# Exploring substitutions in a nanobody against an archaeal TusA protein

The target is an archaeal sulfurtransferase of the TusA family: MVEVLDCKGMMCPMPIVQLAKKMRTMKVGDELELLSDDVGSREDVPSWCQRTGNQLVEAKESGGVFSYRIRKLK

The starting nanobody, numbered sequentially along its chain, is: QVQLQESGGGLVQAGGSLRLSCAASGNLSNVFYMGWYRQAPGKERELVAGIHSNGNTFYADSVKGRFTISRDNAKNTVYLQMNSLKPEDTAVYYCAVILFDEDGEDDLSVYWGQGTQVTVSS

Co-folded model of the target and the binder:
């Protein structure tokens, strides 16, 4: 099951701060879906995944809301 | 462990320009992002502009085309060039630095400056 981390209403850098905190509670192999309406997340989330060695499985945008599915690899 | 020193604020007439500087010192080995935020009286703090360590920049819609963020990596300093200033730009402007924590307790640490006042008169 993919947990949803709802960060709508937060602006950069708060969505990735919340993402980092949530990931620390997750097990390797778990996935989460991060929701954001902050356009800065389009740079922040991929950069965070690349820097930390976690997988950005899917990124979608609809109606001003960005959805990122991220798999914990470490 | 990181100190931020903003400068360049002040009073300016509408249509004028200011350049803000934010000098960062301390342990800056894992910078993810440096940016500018502002807070007007009675309002929430909002993002103005940011620059990632890879050089990519981001701007709030309200400042696009008027403000430019830049960085001098040798000095660990970011700048915000503010042109065509409007009274609506009046706020305290804060610098922030976001770092990855190598210990891994929280992957990110955020440091804030004390702020510099920008006042744009009509």
């Amino acid at each position: 099951m993919v947990e949803v981390l709802d960060c709508k209403g937060m602006m950069c850098p708060m969505p990735i701060v919340q993402l980092a905190k949530k990931m620390r509670t997750m097990k390797v192999g778990d996935e989460l879906e991060l929701l954001s309406d902050d356009v800065g997340s389009r740079e922040d989330v991929p950069s965070w995944c690349q820097r930390t060695g976690n997988q950005l499985v899917e990124a979608k945008e609809s109606g001003g809301v960005f959805s990122y599915r991220i798999r914990k690899l470490k | 462990q990181v100190q931020l020193q903003e400068s360049g604020g002040g009073l300016v007439q509408a249509g004028g320009s200011l350049r803000l500087s934010c000098a960062a010192s301390g342990n800056l080995s894992n910078v993810f992002y440096m940016g500018w935020y502002r807070q007007a009286p009675g309002k929430e703090r909002e993002l103005v502009a940011g620059i990632h360590s890879n050089g990519n920049t981001f701007y709030a819609d309200s400042v696009k085309g008027r403000f430019t963020i830049s960085r001098d990596n040798a000095k660990n300093t970011v700048y915000l060039q503010m042109n065509s200033l409007k009274p609506e730009d009046t706020a305290v402007y804060y610098c922030a630095v976001i770092l990855f924590d190598e210990d891994g307790e929280d992957d990110l640490s955020v440091y804030w400056g004390q702020g510099t006042q920008v006042t744009v008169s009509s």

Every structure here, and every verdict on whether binding rises, falls or holds, is computed rather than measured.

## p.Leu108Trp

What happens when the binder's Leu108, a CDR3 residue resting against the target's Ile16 and Val17, becomes tryptophan? The variant is predicted to weaken binding, so the starting design remains the template, the best design so far. No reliable pose emerges, but the indole may be too bulky for this hydrophobic spot on a helix.

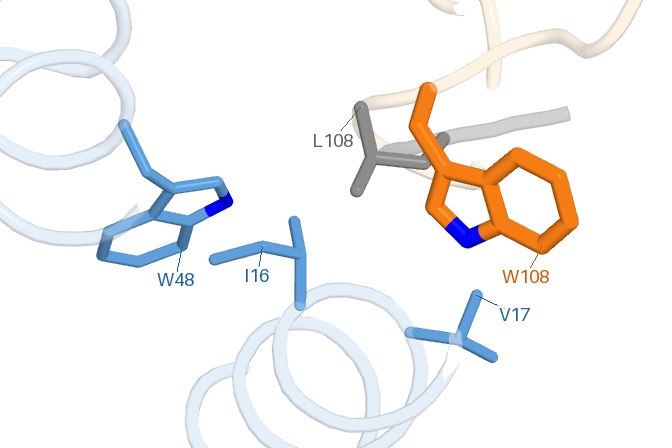
The p.Leu108Trp substitution beside the target's Ile16, Val17 and Trp48, with the old side chain gray, the new one orange and target residues blue. The close-ups each come from a single predicted structure, whose polar contacts are dashed; the description keeps to bonds found in a majority of the models.

## p.Gly104Arg

The binder's Gly104, in CDR3, has no lasting contact with the target. What does arginine do there? The variant ranks level with the template and is set aside. Its pose is too uncertain to show where the new side chain goes.

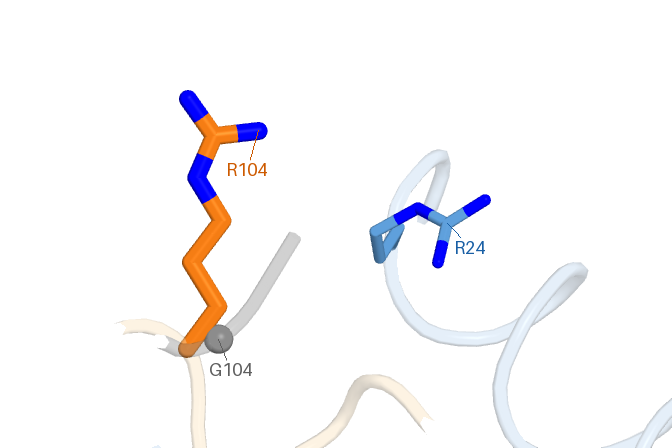
The p.Gly104Arg substitution with the target's Arg24.

## p.Phe32Ser

In CDR1, the binder's Phe32 lies against the target's Ile16, Asp44, Ser47 and Trp48. How does serine compare? It ranks lower, and phenylalanine stays. The complex cannot be modelled with confidence, though a small polar side chain would probably leave much of this surface uncovered.

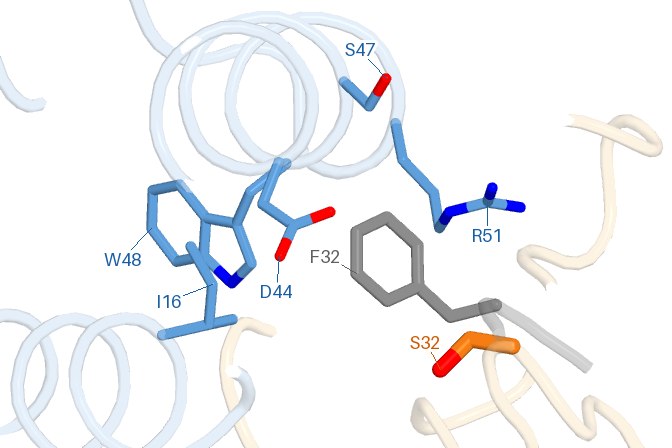
The p.Phe32Ser substitution among the target's Ile16, Asp44, Ser47, Trp48 and Arg51.

## p.Asn56Lys

The binder's Asn56, in CDR2, touches the target's Glu43 and forms a hydrogen bond with it. What if it becomes lysine? Predicted binding is essentially unchanged, as is the template. Lysine still touches Glu43, but the hydrogen bond disappears and no salt bridge replaces it. General charge attraction may just offset the loss.

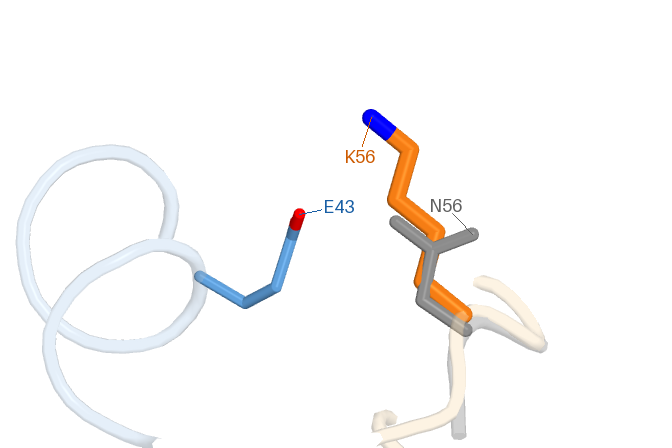
The p.Asn56Lys substitution with the target's Glu43.

## p.Tyr33Arg

How does arginine fare in place of the binder's Tyr33, a CDR1 residue that leans on the target's Cys12? It is predicted to strengthen binding greatly, and this variant becomes the template.

Arg33 lies against the target's Asp44 and forms a salt bridge with it. Elsewhere, the binder's Asp106 gains contact with the target's Trp48, including a backbone hydrogen bond. The binder's Asn30 loses its hydrogen bond to Arg51, and Leu108 loses touch with Val17. The salt bridge is the likeliest source of the gain, since a long, positive side chain can pair with an acid in a way tyrosine cannot.

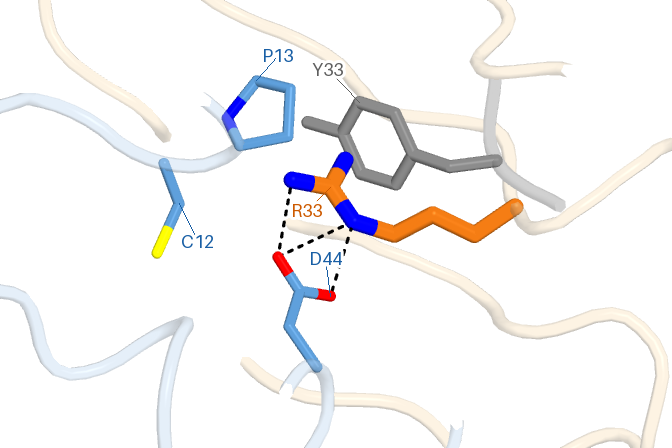
The p.Tyr33Arg substitution with the target's Cys12, Pro13 and Asp44.

## p.Gly104Glu

Does glutamate make a difference at the binder's Gly104, which still has no steady partner on the target? The ranking hardly moves, and glycine is retained. Glu104 only grazes the target's Arg24. With neither charge shifting the result, this position probably lies outside the working interface.

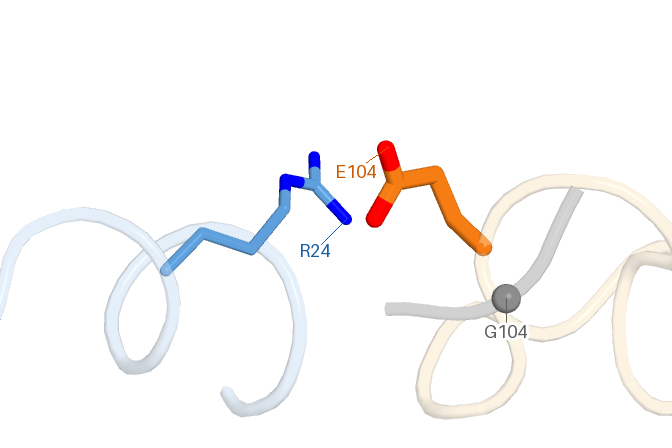
The p.Gly104Glu substitution with the target's Arg24.

## p.Phe58Arg

The binder's Phe58, in CDR2, covers the target's Gly40 and Glu43. What follows from putting arginine there? Binding is predicted to weaken, and the variant is dropped.

Arg58 keeps the Glu43 contact, without a salt bridge, but leaves Gly40. The binder gains contacts with the target's Cys12, Ile16 and Val17, while its Phe32 and Arg33 pack less against Asp44 and its Tyr37 leaves Met11. Glycine exposes the helix backbone, which a flat hydrophobic ring probably covers better than a flexible, charged chain.

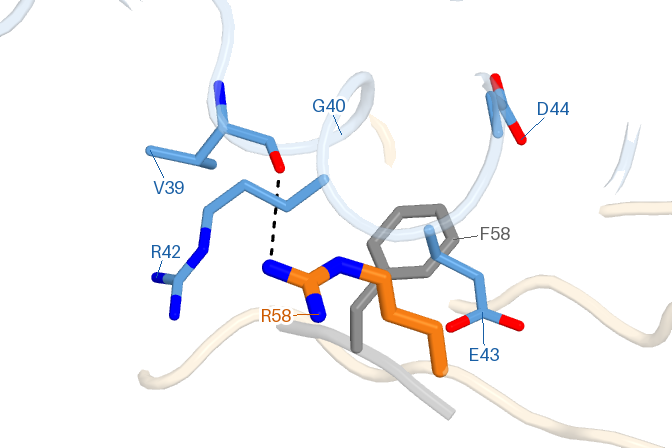
The p.Phe58Arg substitution near the target's Val39, Gly40, Arg42, Glu43 and Asp44.

## p.Phe32Leu

In the current template, the binder's Phe32 meets the target's Asp44, Ser47 and Trp48. How does leucine do? The two rank about equally, so phenylalanine stays.

Of those partners, Leu32 keeps only Ser47. The binder's His52 gains a hydrogen bond to Ser47 and Leu108 regains Val17, while Arg33 packs less against Asp44 and Asp106 leaves Trp48. Given the result with serine, hydrophobic bulk may matter more here than aromaticity.

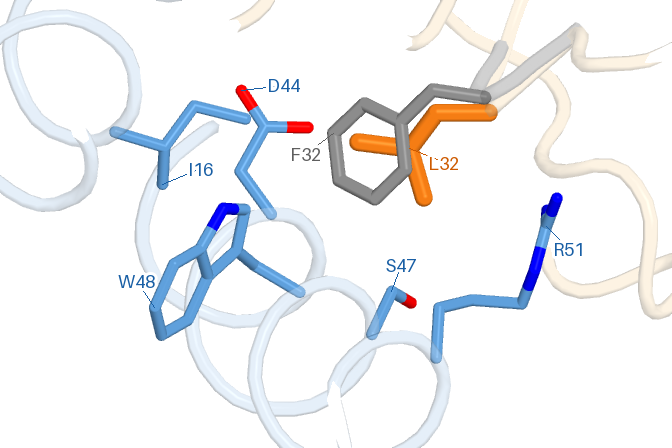
The p.Phe32Leu substitution among the target's Ile16, Asp44, Ser47, Trp48 and Arg51.

## p.Thr57Ala

What comes of trimming the binder's Thr57, a CDR2 residue that just brushes the target's Glu43, to alanine? Predicted binding holds steady, and the substitution is not kept. Ala57 has no persistent target contact, although the binder's Asn30 recovers its hydrogen bond to the target's Arg51. The threonine seems to contribute little.

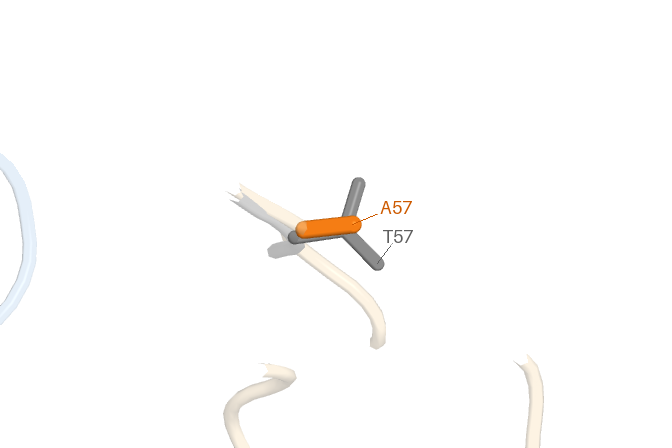
The p.Thr57Ala substitution, with no target residue close enough to be drawn.

## p.Asn54Tyr

The binder's Asn54, also in CDR2, makes no consistent contact with the target. Does tyrosine alter the ranking? Not appreciably, and the template stands. Tyr54 settles against the target's Arg51, and the hydrogen bond from the binder's Asn30 to that arginine returns. The new contact may be too exposed to add much.

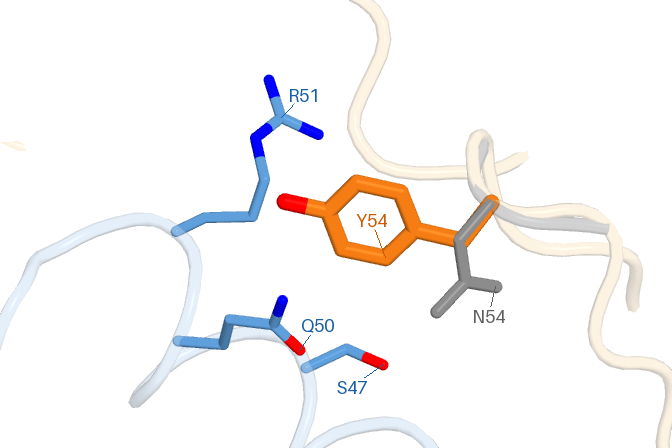
The p.Asn54Tyr substitution near the target's Ser47, Gln50 and Arg51.

## p.Leu108Glu

The binder's Leu108 now rests on the target's Ile16. What is the effect of glutamate? The variant ranks lower and is discarded.

Glu108 still touches Ile16 and adds a hydrogen bond to the target's Trp48, but the binder's Asp106 loses its hold on Trp48 and Thr52. Placing a charge on a hydrophobic surface probably costs more than the hydrogen bond repays. Together with tryptophan, this suggests the site needs a nonpolar side chain of moderate size.

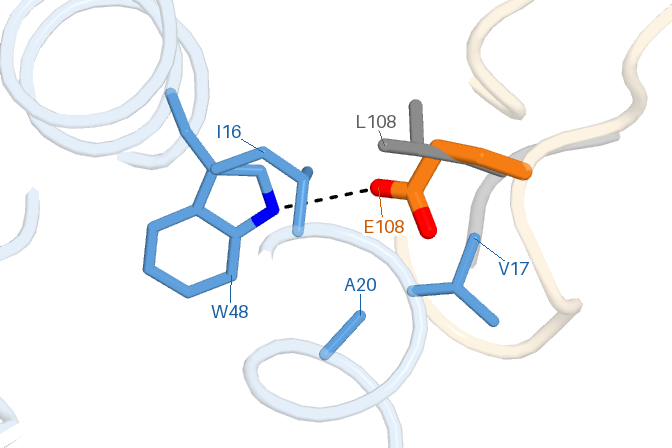
The p.Leu108Glu substitution with the target's Ile16, Val17, Ala20 and Trp48.

## p.Asp107Arg

In CDR3, the binder's Asp107 lies against the target's Arg24 in a salt bridge. What does reversing its charge do? Binding is predicted to stay much the same, and the template is unchanged.

Arg107 puts a positive charge close to Arg24, and the binder's Asp106 loses its contacts with the target's Trp48. Since even this is tolerated, the original salt bridge probably contributes little, as is common for ion pairs exposed to water.

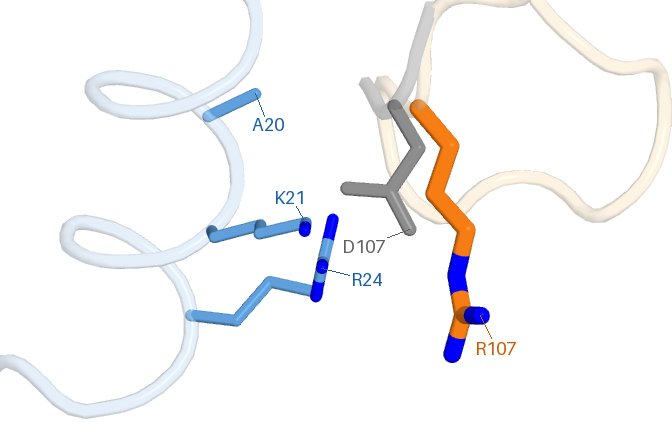
The p.Asp107Arg substitution with the target's Ala20, Lys21 and Arg24.

## p.Phe32Asn

How does asparagine perform in place of the binder's Phe32, against the target's Asp44, Ser47 and Trp48? It ranks far lower and is not carried forward. There is no trustworthy pose to inspect. Still, both small polar replacements do poorly while leucine holds its own, which points to a need for hydrophobic cover.

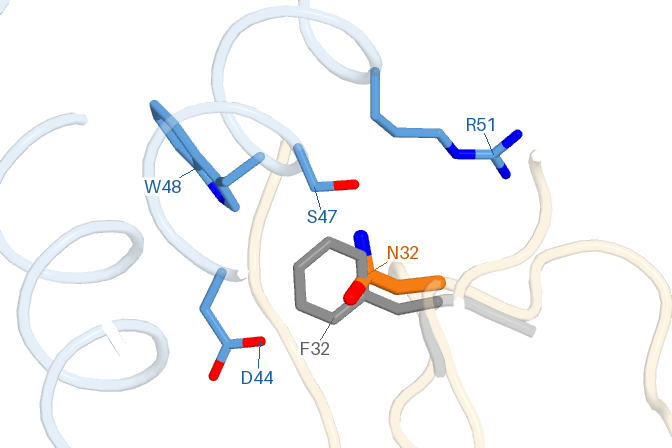
The p.Phe32Asn substitution among the target's Asp44, Ser47, Trp48 and Arg51.

## p.Phe58His

What if the binder's Phe58, over the target's Gly40 and Glu43, becomes histidine? The substitution is predicted to weaken binding, so the template keeps phenylalanine.

Like arginine, His58 touches Glu43 but not Gly40. The binder's Phe32 and Leu108 pick up the target's Ile16 and Val17, respectively, while Asp106 loses its backbone hydrogen bond to Trp48. A ring alone appears insufficient, perhaps because this one is smaller and more polar.

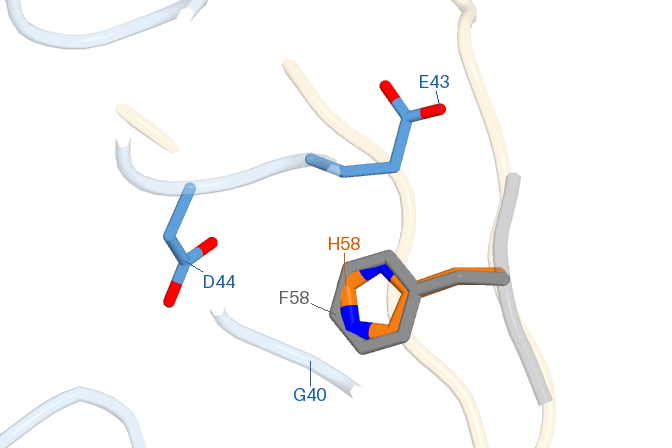
The p.Phe58His substitution with the target's Gly40, Glu43 and Asp44.

## p.Asp107Gln

The binder's Asp107 still forms its salt bridge with the target's Arg24. How does neutral glutamine compare? It ranks higher, and the variant becomes the template, with Arg33 retained.

Gln107 lies against the target's Ala20 and Arg24 and forms a hydrogen bond to the backbone of Ala20. The binder's Asp106 loses its contacts with Trp48. Glutamine is longer than aspartate and can donate a hydrogen bond, so it probably trades a dispensable ion pair for a closer fit to the helix. Arginine makes no such backbone bond, which may explain why it only breaks even.

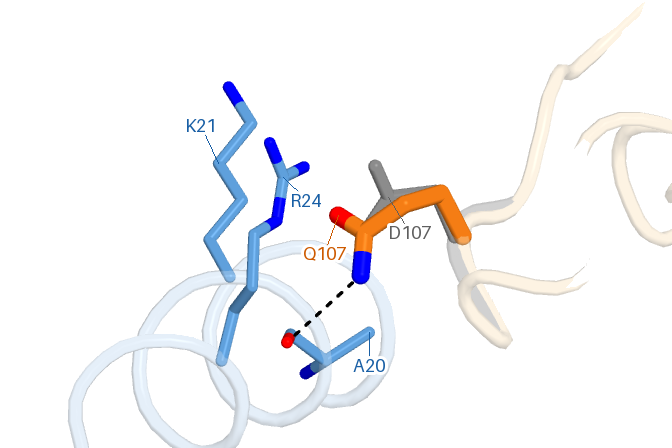
The p.Asp107Gln substitution with the target's Ala20, Lys21 and Arg24.

## p.His52Phe

In CDR2, the binder's His52 touches the target's Glu43, Asp44 and Ser47, with a hydrogen bond to Asp44. What does phenylalanine do here? It is predicted to strengthen binding and joins Arg33 and Gln107 in the template.

Phe52 lies against Glu43 and Ser47 and gives up Asp44. The binder's Arg33 packs less against Asp44 but keeps its salt bridge, and Phe58 leaves Gly40. These losses do not explain the gain. Possibly a nonpolar ring is easier to bury against this helix, while Arg33 already satisfies Asp44.

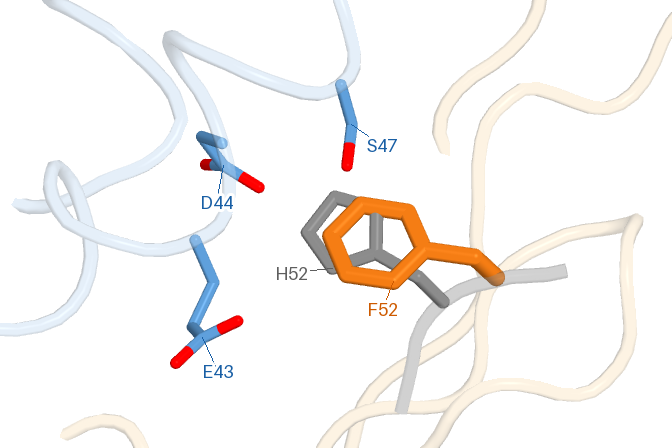
The p.His52Phe substitution with the target's Glu43, Asp44 and Ser47.

## What this target wants

The best design combines p.Tyr33Arg, p.Asp107Gln and p.His52Phe. It ranks far higher than the start, and its interface is predicted with confidence.

Its sequence is: QVQLQESGGGLVQAGGSLRLSCAASGNLSNVFRMGWYRQAPGKERELVAGIFSNGNTFYADSVKGRFTISRDNAKNTVYLQMNSLKPEDTAVYYCAVILFDEDGEDQLSVYWGQGTQVTVSS

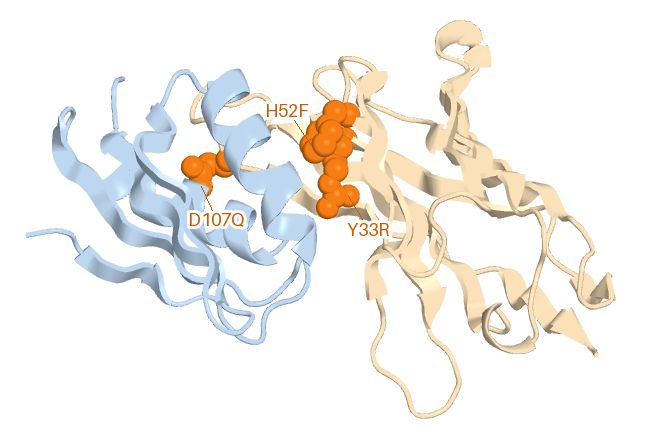
The whole final complex, with the target pale blue, the binder pale orange and side chains that differ from the start as orange spheres.

The predictions favor a largely hydrophobic interface with well-placed polar partners. At binder position 33, arginine pairs with the target's Asp44 and brings the largest predicted gain. At 107, glutamine reaches the backbone of the target's Ala20 and outranks both charged residues tested.

Binder position 32 needs hydrophobic bulk, either phenylalanine or leucine, facing the target's Ser47 and Trp48. Phenylalanine is preferred at 52 and 58, along the target's helix at Glu43, and leucine suits 108, against Ile16, Val17 and Trp48.

Other modelled contacts go untested by substitution. The binder's Tyr37, Arg45, Ile98, Val110 and Trp112 cover the target's loop from Met11 to Pro13. Its Phe100 meets the target's Trp48, Arg51 and Thr52, while Asn30, Ser53 and the backbone of Val31 form hydrogen bonds with Arg51.

The substitutions tried at binder positions 54, 56, 57 and 104 make little difference. The predictions argue against small polar residues at 32, arginine or histidine at 58, and tryptophan or glutamate at 108. They favor a charge where it finds a close partner, as at the target's Asp44, over one that is merely near an opposite charge.